Designing a nanobody against a bacterial HMA domain

How can a binder grip a surface where hydrophobic side chains, charges of both signs and exposed backbone lie close together? Covering the hydrophobic parts is favorable, but polar groups that lose their water need new partners. That is the problem posed by this site, formed from helices and adjoining loops of an HMA domain-containing protein from Pseudomonadota.

The target sequence: MITFHVNDMTCGHCAGLINKALKAIDDESKVTVDLERRLVSVVSTQSTIEDIRDAIAEAGYTPTSVEL

The starting binder, a nanobody of 121 residues: QVQLVESGGGLVQAGGSLRLSCAASGRTEGRVSDGWFRQAPGKEREFVAVVTVKLGIIDYAHSVKGRFTISRDNAKNTVYLQMNSLKPEDTAVYYCAVKVRGEGGRYEEYWGQGTQVTVSS

Predicted complex (target, then binder):
């Protein structure tokens, strides 16, 4: 499980867009978005940490830390 | 520096359709997403639709899903909102917005002036 801090996801539509971006790179991933804690957690068999970070960035948000 | 100009708003009867346009000019480098938002009188601005530039990921507010379609014309640097099956509840000022990654990785949001959409019963 890979977890990013995304401090700039401050709105309800942020979670939906990030989830869709992560599903677009791996539709079998399990994505959890916690807006209160500003965390995005991903369980993926197909994607690297860099792939996941880049997808969050492509959605327009800033992933700043990684937990394994 | 991005300038946004919305057009296509107006008065329409319930069940009707409108197509909003948002023409962007100025710097396009670092643009990551285009979106539509709306604000009815006395209410907070709410999300309507968004499309990302590179991956083309699209999302909608639940209240408009199936009725509204966001799209882009890259040749004209323009984003559209096709609004079908309009309801009086869709009455609002509609704003387009773009998110741009600036220098140092900071995001900036640019907003248009808004276009009025009024749906009569």
């Amino acid at each position: 499980m890979i977890t990013f801090h995304v401090n700039d996801m401050t709105c309800g539509h942020c979670a939906g867009l990030i989830n869709k971006a992560l599903k677009a790179i791996d539709d079998e991933s399990k994505v959890t978005v916690d807006l209160e804690r500003r965390l995005v957690s991903v369980v993926s068999t197909q994607s690297t940490i860099e792939d996941i970070r880049d997808a969050i960035a492509e959605a327009g948000y800033t992933p700043t830390s990684v937990e394994l | 520096q991005v300038q946004l100009v919305e057009s296509g708003g107006g008065l329409v009867q319930a069940g009707g359709s409108l197509r909003l346009s948002c023409a962007a000019s100025g710097r396009t480098e670092g643009r990551v997403s285009d979106g539509w938002f709306r604000q009815a009188p006395g209410k907070e601005r709410e999300f309507v639709a968004v499309v990302t530039v590179k991956l083309g990921i699209i999302d909608y507010a639940h209240s408009v899903k199936g009725r509204f379609t966001i799209s882009r014309d890259n040749a004209k640097n323009t984003v559209y909102l096709q609004m079908n099956s309009l309801k009086p509840e869709d009455t609002a000022v509609y704003y387009c917005a773009v998110k741009v990654r600036g220098e140092g990785g900071r995001y900036e949001e640019y907003w248009g002036q808004g276009t009025q959409v009024t749906v009569s019963s």

All structures here are computed rather than measured, so every effect on binding is a prediction. Residues are numbered sequentially along each chain, not by an antibody scheme. Each step makes one or more swaps in the parent sequence, meaning the best binder so far. CDR1, CDR2 and CDR3 are the nanobody's variable loops.

1. Is the binder weaker or stronger with R101L? Neither, by prediction, so the parent sequence stays. In CDR3, Arg101 hydrogen-bonds to the backbone of target Ala57, whereas leucine finds no lasting partner. Binder Lys54 also loses its backbone hydrogen bond to target Glu58. These bonds appear to contribute little overall.

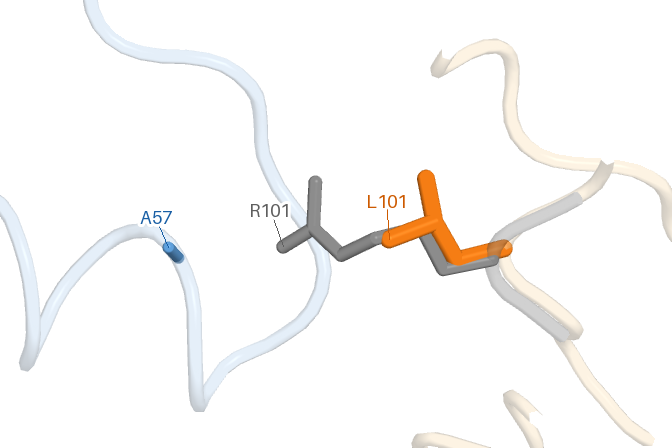
R101L near target Ala57, with the old side chain gray, the new one orange and the target's residues blue. Dashes in these pictures mark polar contacts in a single prediction; the description keeps to bonds found in a majority of the models.

2. Does L55E/K99D/Y107Q improve, impair or maintain binding? It likely impairs it, and the swaps are dropped. In the parent sequence, Leu55 of CDR2 touches target Glu58, while Lys99 and Tyr107 of CDR3 hydrogen-bond to target backbone at Ala57, Gly60 and Tyr61. The variant cannot be placed reliably. New negative charges near Glu58 may be unwelcome, but no single swap can be blamed.

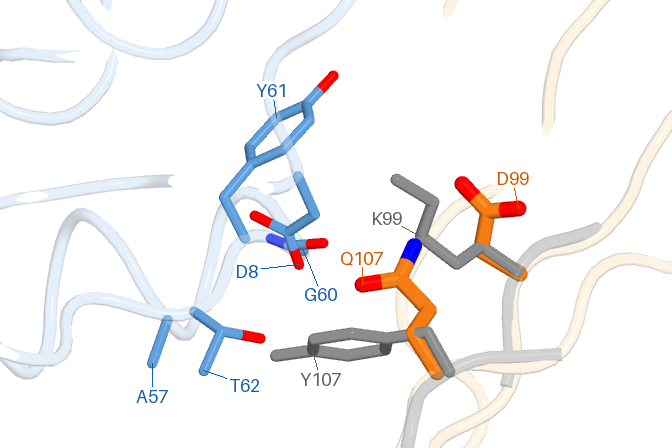
Y107Q and K99D laid onto the parent's pose, near target Ala57, Gly60 and Tyr61.

3. Should you expect I57V to boost binding? Yes, a boost is likely, and the swap is kept. In CDR2, Ile57 rests against target Leu17 and Lys20, while the shorter valine meets Lys20 and Ala21. Binder Lys54 gains a salt bridge to target Glu58, although it and binder Leu55 lose their backbone hydrogen bonds to that residue. Removing one carbon may let the loop settle differently against the helices.

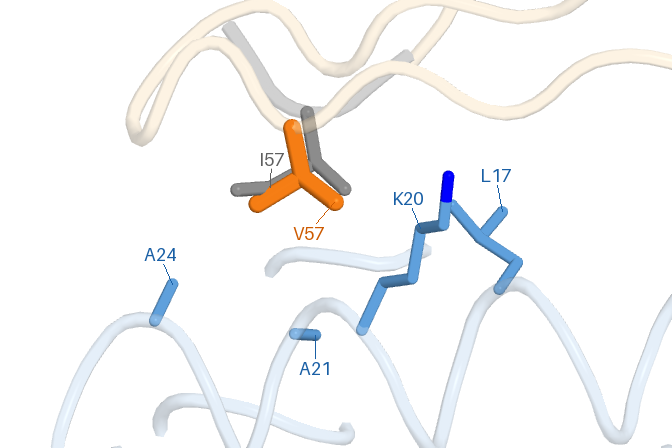
I57V beside target Leu17, Lys20, Ala21 and Ala24.

4. How does K99H affect recognition of the target? Predicted recognition suffers greatly, so lysine stays. Binder Lys99 lies against target Gly60 and donates a hydrogen bond to its backbone. With histidine, no dependable binding arrangement emerges. A shorter, stiffer and mostly neutral side chain probably cannot replace lysine's long reach to a backbone carbonyl.

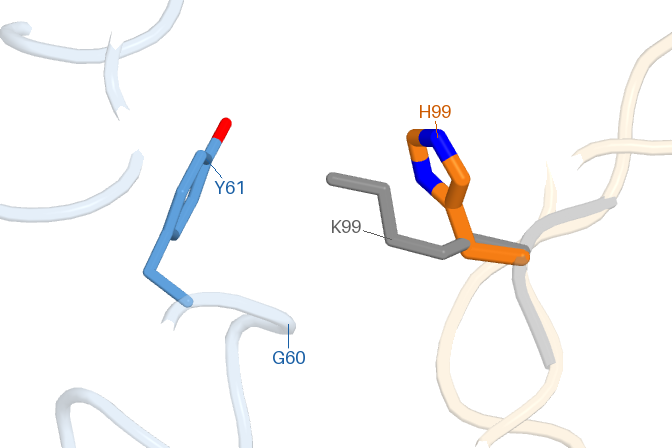
K99H laid onto the parent's pose, beside target Gly60 and Tyr61.

5. Does V50W make the binder weaker or stronger? Much weaker in the prediction, and the swap is discarded. Val50 in CDR2 makes a hydrophobic contact with target Leu17, whereas the tryptophan variant has no clear position on the target. Tryptophan is also hydrophobic, but its double ring is probably too large for this space.

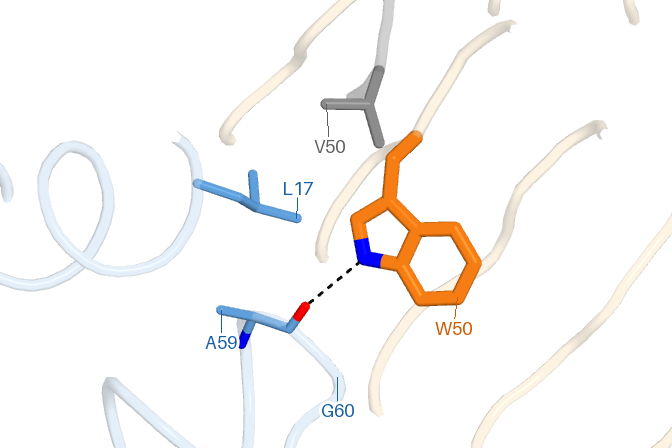
V50W with target Leu17, Ala59 and Gly60.

6. Would you estimate that T52I improves, impairs or maintains binding? It likely improves it, and joins the parent sequence. Thr52 in CDR2 touches target Leu17, and isoleucine reaches target Ala59 as well. Binder Leu55 takes over from Val57 in touching target Ala21, while binder Val32 leaves target Gly60. Replacing a hydroxyl with a larger hydrocarbon group plausibly fills the nonpolar space between the helices better.

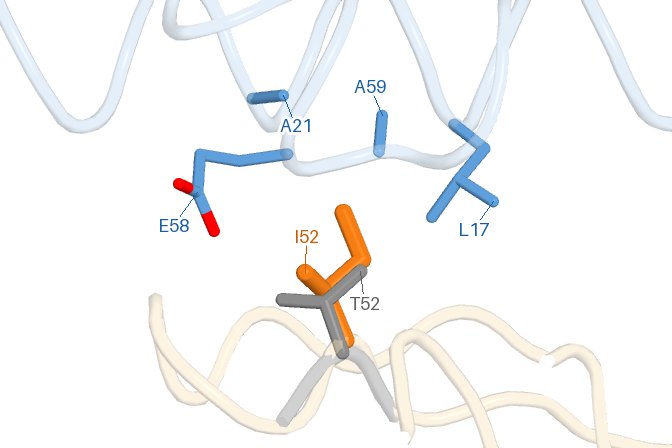
T52I among target Leu17, Ala21, Glu58 and Ala59.

7. Is S33T likely to boost binding? Yes, a gain is predicted, and threonine is carried forward. Ser33 in CDR1 has no persistent contact with the target, but Thr33 rests against target Ala59. Threonine keeps the hydroxyl and adds a methyl group, which may be just enough to close a small gap.

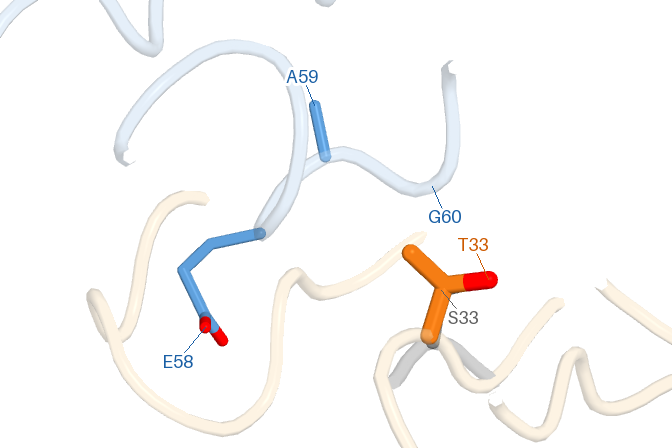
S33T near target Glu58, Ala59 and Gly60.

8. What does Y107M do to recognition? Modelled recognition looks essentially the same, and the parent sequence is unchanged. Tyr107 in CDR3 covers target Gly60 and Tyr61 and hydrogen-bonds to the backbone of target Ala57. Methionine retains only the Gly60 contact, while binder Val32 gains one with target Glu58. Neither the ring nor its hydroxyl seems essential here.

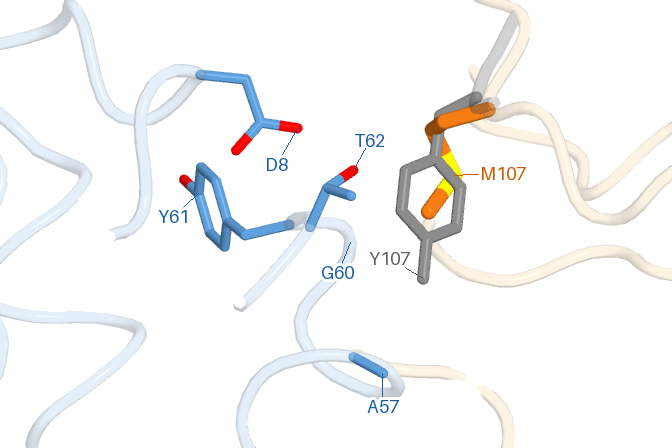
Y107M near target Asp8, Ala57, Gly60, Tyr61 and Thr62.

9. Weaker or stronger: the binder with K54R/R101I/Y107M? Stronger, as computed, and all three swaps are kept. In CDR2, Lys54 by now only touches target Glu58, and arginine adds a salt bridge. In CDR3, Arg101 grazes target Ala57 and Glu58, whereas isoleucine sits against Ala57. Met107 keeps tyrosine's contacts with target Gly60 and Tyr61 but loses its hydrogen bond. Target Glu58 also gains binder Val32 as a neighbor and loses binder Leu55. Since Y107M alone is neutral, the gain may come from the salt bridge, the new nonpolar contact or the combination.

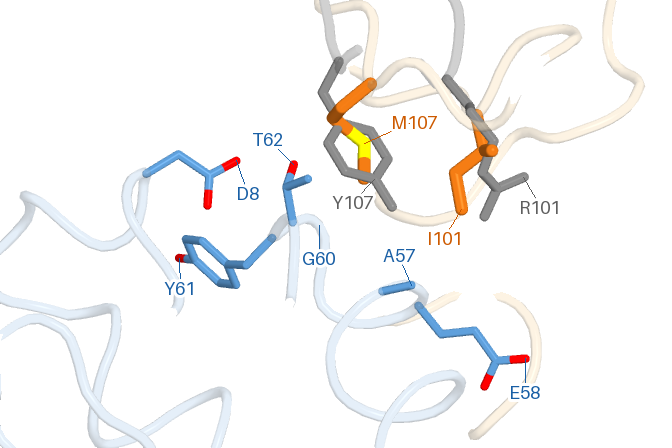
Y107M and R101I near target Ala57, Glu58, Gly60 and Tyr61.

10. Will K99V improve, impair or maintain binding? It likely impairs it, and is not kept. Valine only brushes target Gly60 and cannot make the side-chain hydrogen bond that binder Lys99 supplies. Binder Met107 gains a contact with target Ala57, but this apparently does not make up for the loss.

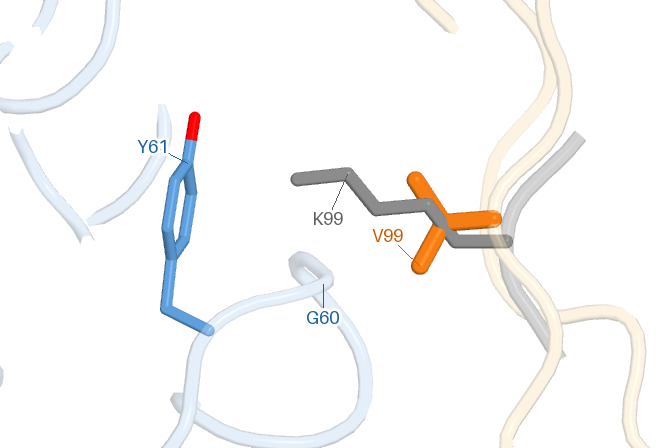
K99V beside target Gly60 and Tyr61.

11. Should you expect tighter binding from V53I? Yes, a boost is likely, and Ile53 enters the parent sequence. Neither valine nor isoleucine at this CDR2 position holds a steady contact with the target, so the contacts do not explain the result. An effect on the loop's own shape is one possibility.

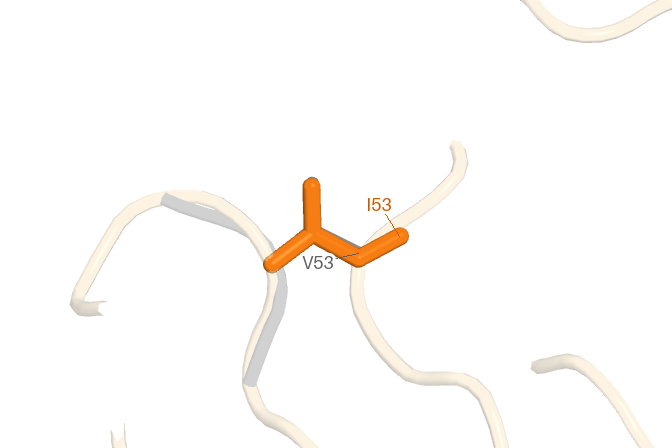
V53I, with no target residue close enough to be drawn.

12. How does recognition respond to T33N/V57L/I58L? It is predicted to suffer badly, and the set is rejected. Binder Asn33 trades threonine's packing against target Ala59 for hydrogen bonds to the backbone of Glu58 and Ala59. Binder Leu57 touches target Ala21 as well as Lys20, and binder Leu58 preserves the backbone hydrogen bond to Lys20. Elsewhere, binder Phe37, Ile52 and Met107 lose contact with target His13, Ala21 and Tyr61, respectively. Together the swaps may shift the binder, so that local gains cost packing across the interface.

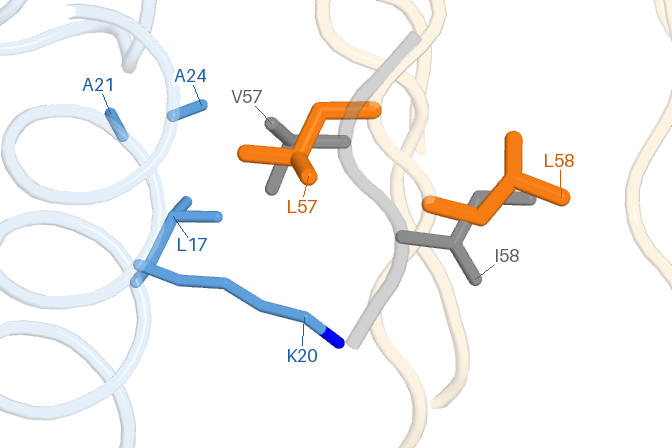
V57L and I58L beside target Leu17, Lys20, Ala21 and Ala24.

13. Is binding weaker or stronger after V57A? Weaker, by prediction, so valine remains. Both side chains at binder position 57 touch target Lys20, and no lost partner accounts for the decline. Alanine probably covers less of the lysine's hydrocarbon stem. Taken with step 3, this suggests a preferred size between alanine and isoleucine.

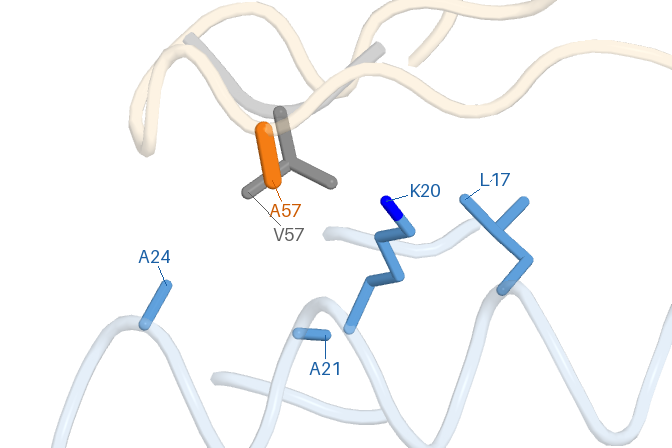
V57A facing target Leu17, Lys20, Ala21 and Ala24.

14. Do you estimate that V32T improves, impairs or maintains binding? It likely maintains it, and the parent sequence keeps valine. Either residue at this CDR1 position lies against target Glu58, while binder Leu55 moves its contact from target Ile25 to Glu58. Threonine resembles valine in shape, and its hydroxyl seems to be tolerated beside a charged neighbor without adding anything.

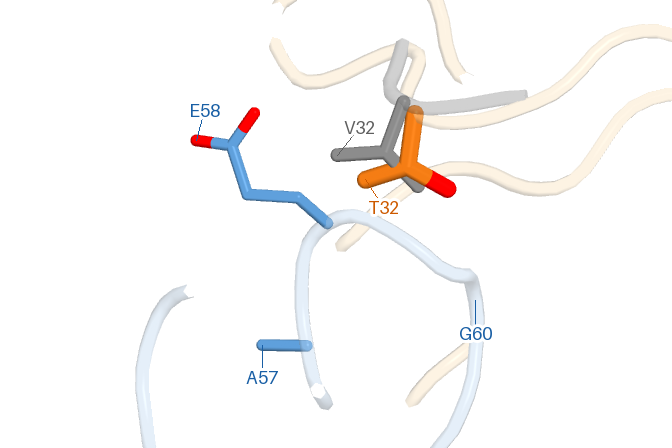
V32T near target Ala57, Glu58 and Gly60.

15. Can you expect a boost from I52F/L55F/V57A? No, expect a steep decline, and none of these swaps is retained. Binder Ile52 nestles among target Leu17, Ala21, Glu58 and Ala59, binder Leu55 meets Ala21 and Ile25, and binder Val57 meets Lys20. The variant yields no trustworthy complex. Two new rings may overcrowd CDR2 against the helices, but V57A is already unfavorable alone, and each swap's share is unknown.

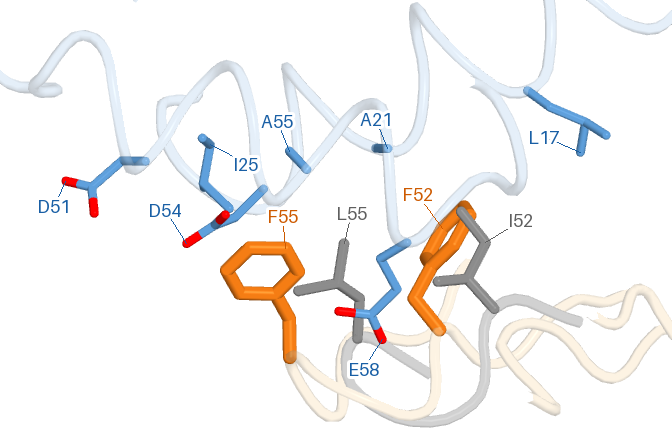
I52F and L55F near target Leu17, Ala21, Ile25 and Glu58.

16. What is the effect of D59G on recognition? Recognition suffers in the model, so aspartate stays. Asp59 in CDR2 lies against target Lys20 and forms a salt bridge with it, whereas glycine makes only glancing contact with target Leu17 and Lys20. Losing the charge pair is the likeliest cause, though a more flexible backbone could contribute.

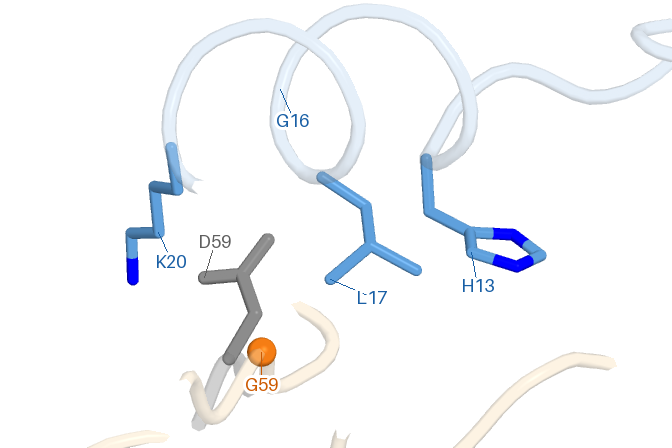
D59G near target His13, Gly16, Leu17 and Lys20.

17. Weaker or stronger: the binder carrying K99N? Far weaker, as modelled, and the parent sequence stands. Binder Asn99 still touches target Gly60, but the hydrogen bond to its backbone is gone. Asparagine can donate hydrogen bonds, so polarity alone seems insufficient. Lysine's length, its positive charge or both probably matter, which fits the other replacements at this position.

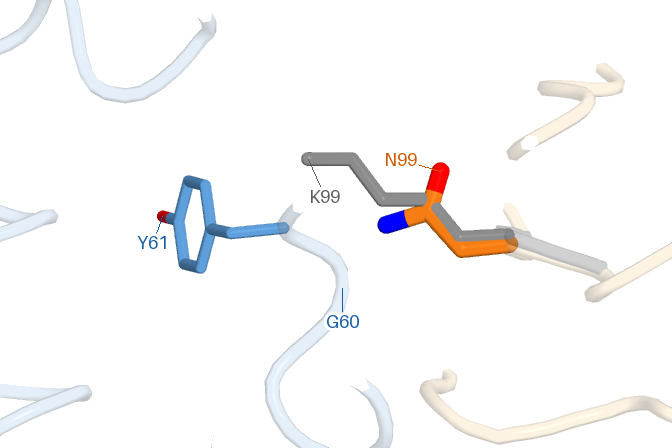
K99N beside target Gly60 and Tyr61.

18. Does V50F improve, impair or maintain binding? It likely impairs it severely, and valine is retained. Binder Phe50 still touches target Leu17, but binder Ile52 loses that contact, binder Leu55 leaves target Ile25, and binder Ile58 loses its backbone hydrogen bond to target Lys20. The ring may wedge CDR2 away from the helix, in keeping with the result for tryptophan.

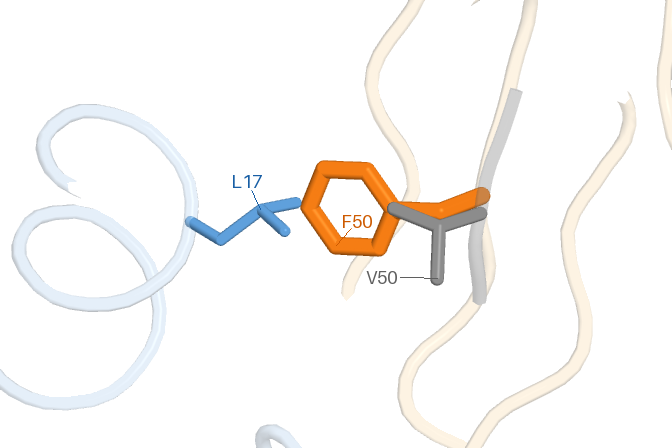
V50F beside target Leu17.

The best design overall is the parent sequence established in step 11. It carries S33T/T52I/V53I/K54R/I57V/R101I/Y107M, has a confidently modelled interface, and is predicted to bind far better than the starting nanobody.

Its sequence: QVQLVESGGGLVQAGGSLRLSCAASGRTEGRVTDGWFRQAPGKEREFVAVVIIRLGVIDYAHSVKGRFTISRDNAKNTVYLQMNSLKPEDTAVYYCAVKVIGEGGRMEEYWGQGTQVTVSS

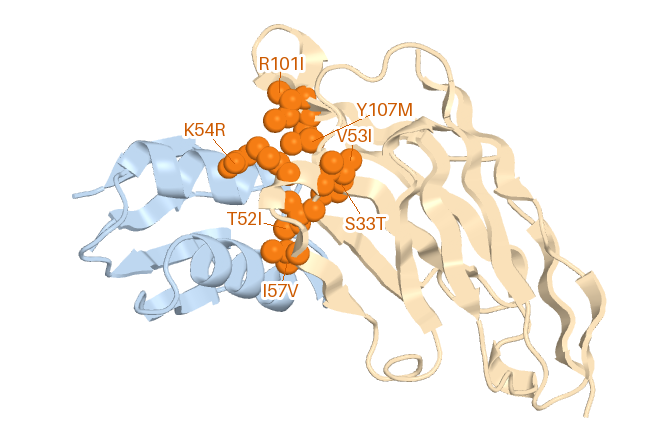
The whole final complex, with the target pale blue, the binder pale orange and the side chains that differ from the start as orange spheres.

What, then, does this target want from a binder? Along the helices, the predictions favor closely sized aliphatic side chains: Val50 on target Leu17, Ile52 spanning target Leu17, Ala21 and Ala59, and Val57 on target Lys20. Binder Thr33 adds a small contact with target Ala59, and binder Ile53 is favored without any steady contact. Binder Leu55 covers target Ala21 and Ile25, and framework Phe37 and Phe47 meet target His13, although no step isolates their contributions.

Around this core, the predictions favor well-placed charges, above all binder Lys99 reaching the backbone of target Gly60, along with binder Asp59 pairing with target Lys20. Binder Arg54, paired with target Glu58, is favored as part of a set with Ile101 and Met107, which cover target Ala57, Gly60 and Tyr61. Binder positions 32, 101 and 107 allow some variety. The changes to avoid, on these predictions, are aromatic rings at binder position 50, replacing Lys99, removing the acidic side chain at 59, and going larger or smaller than valine at 57.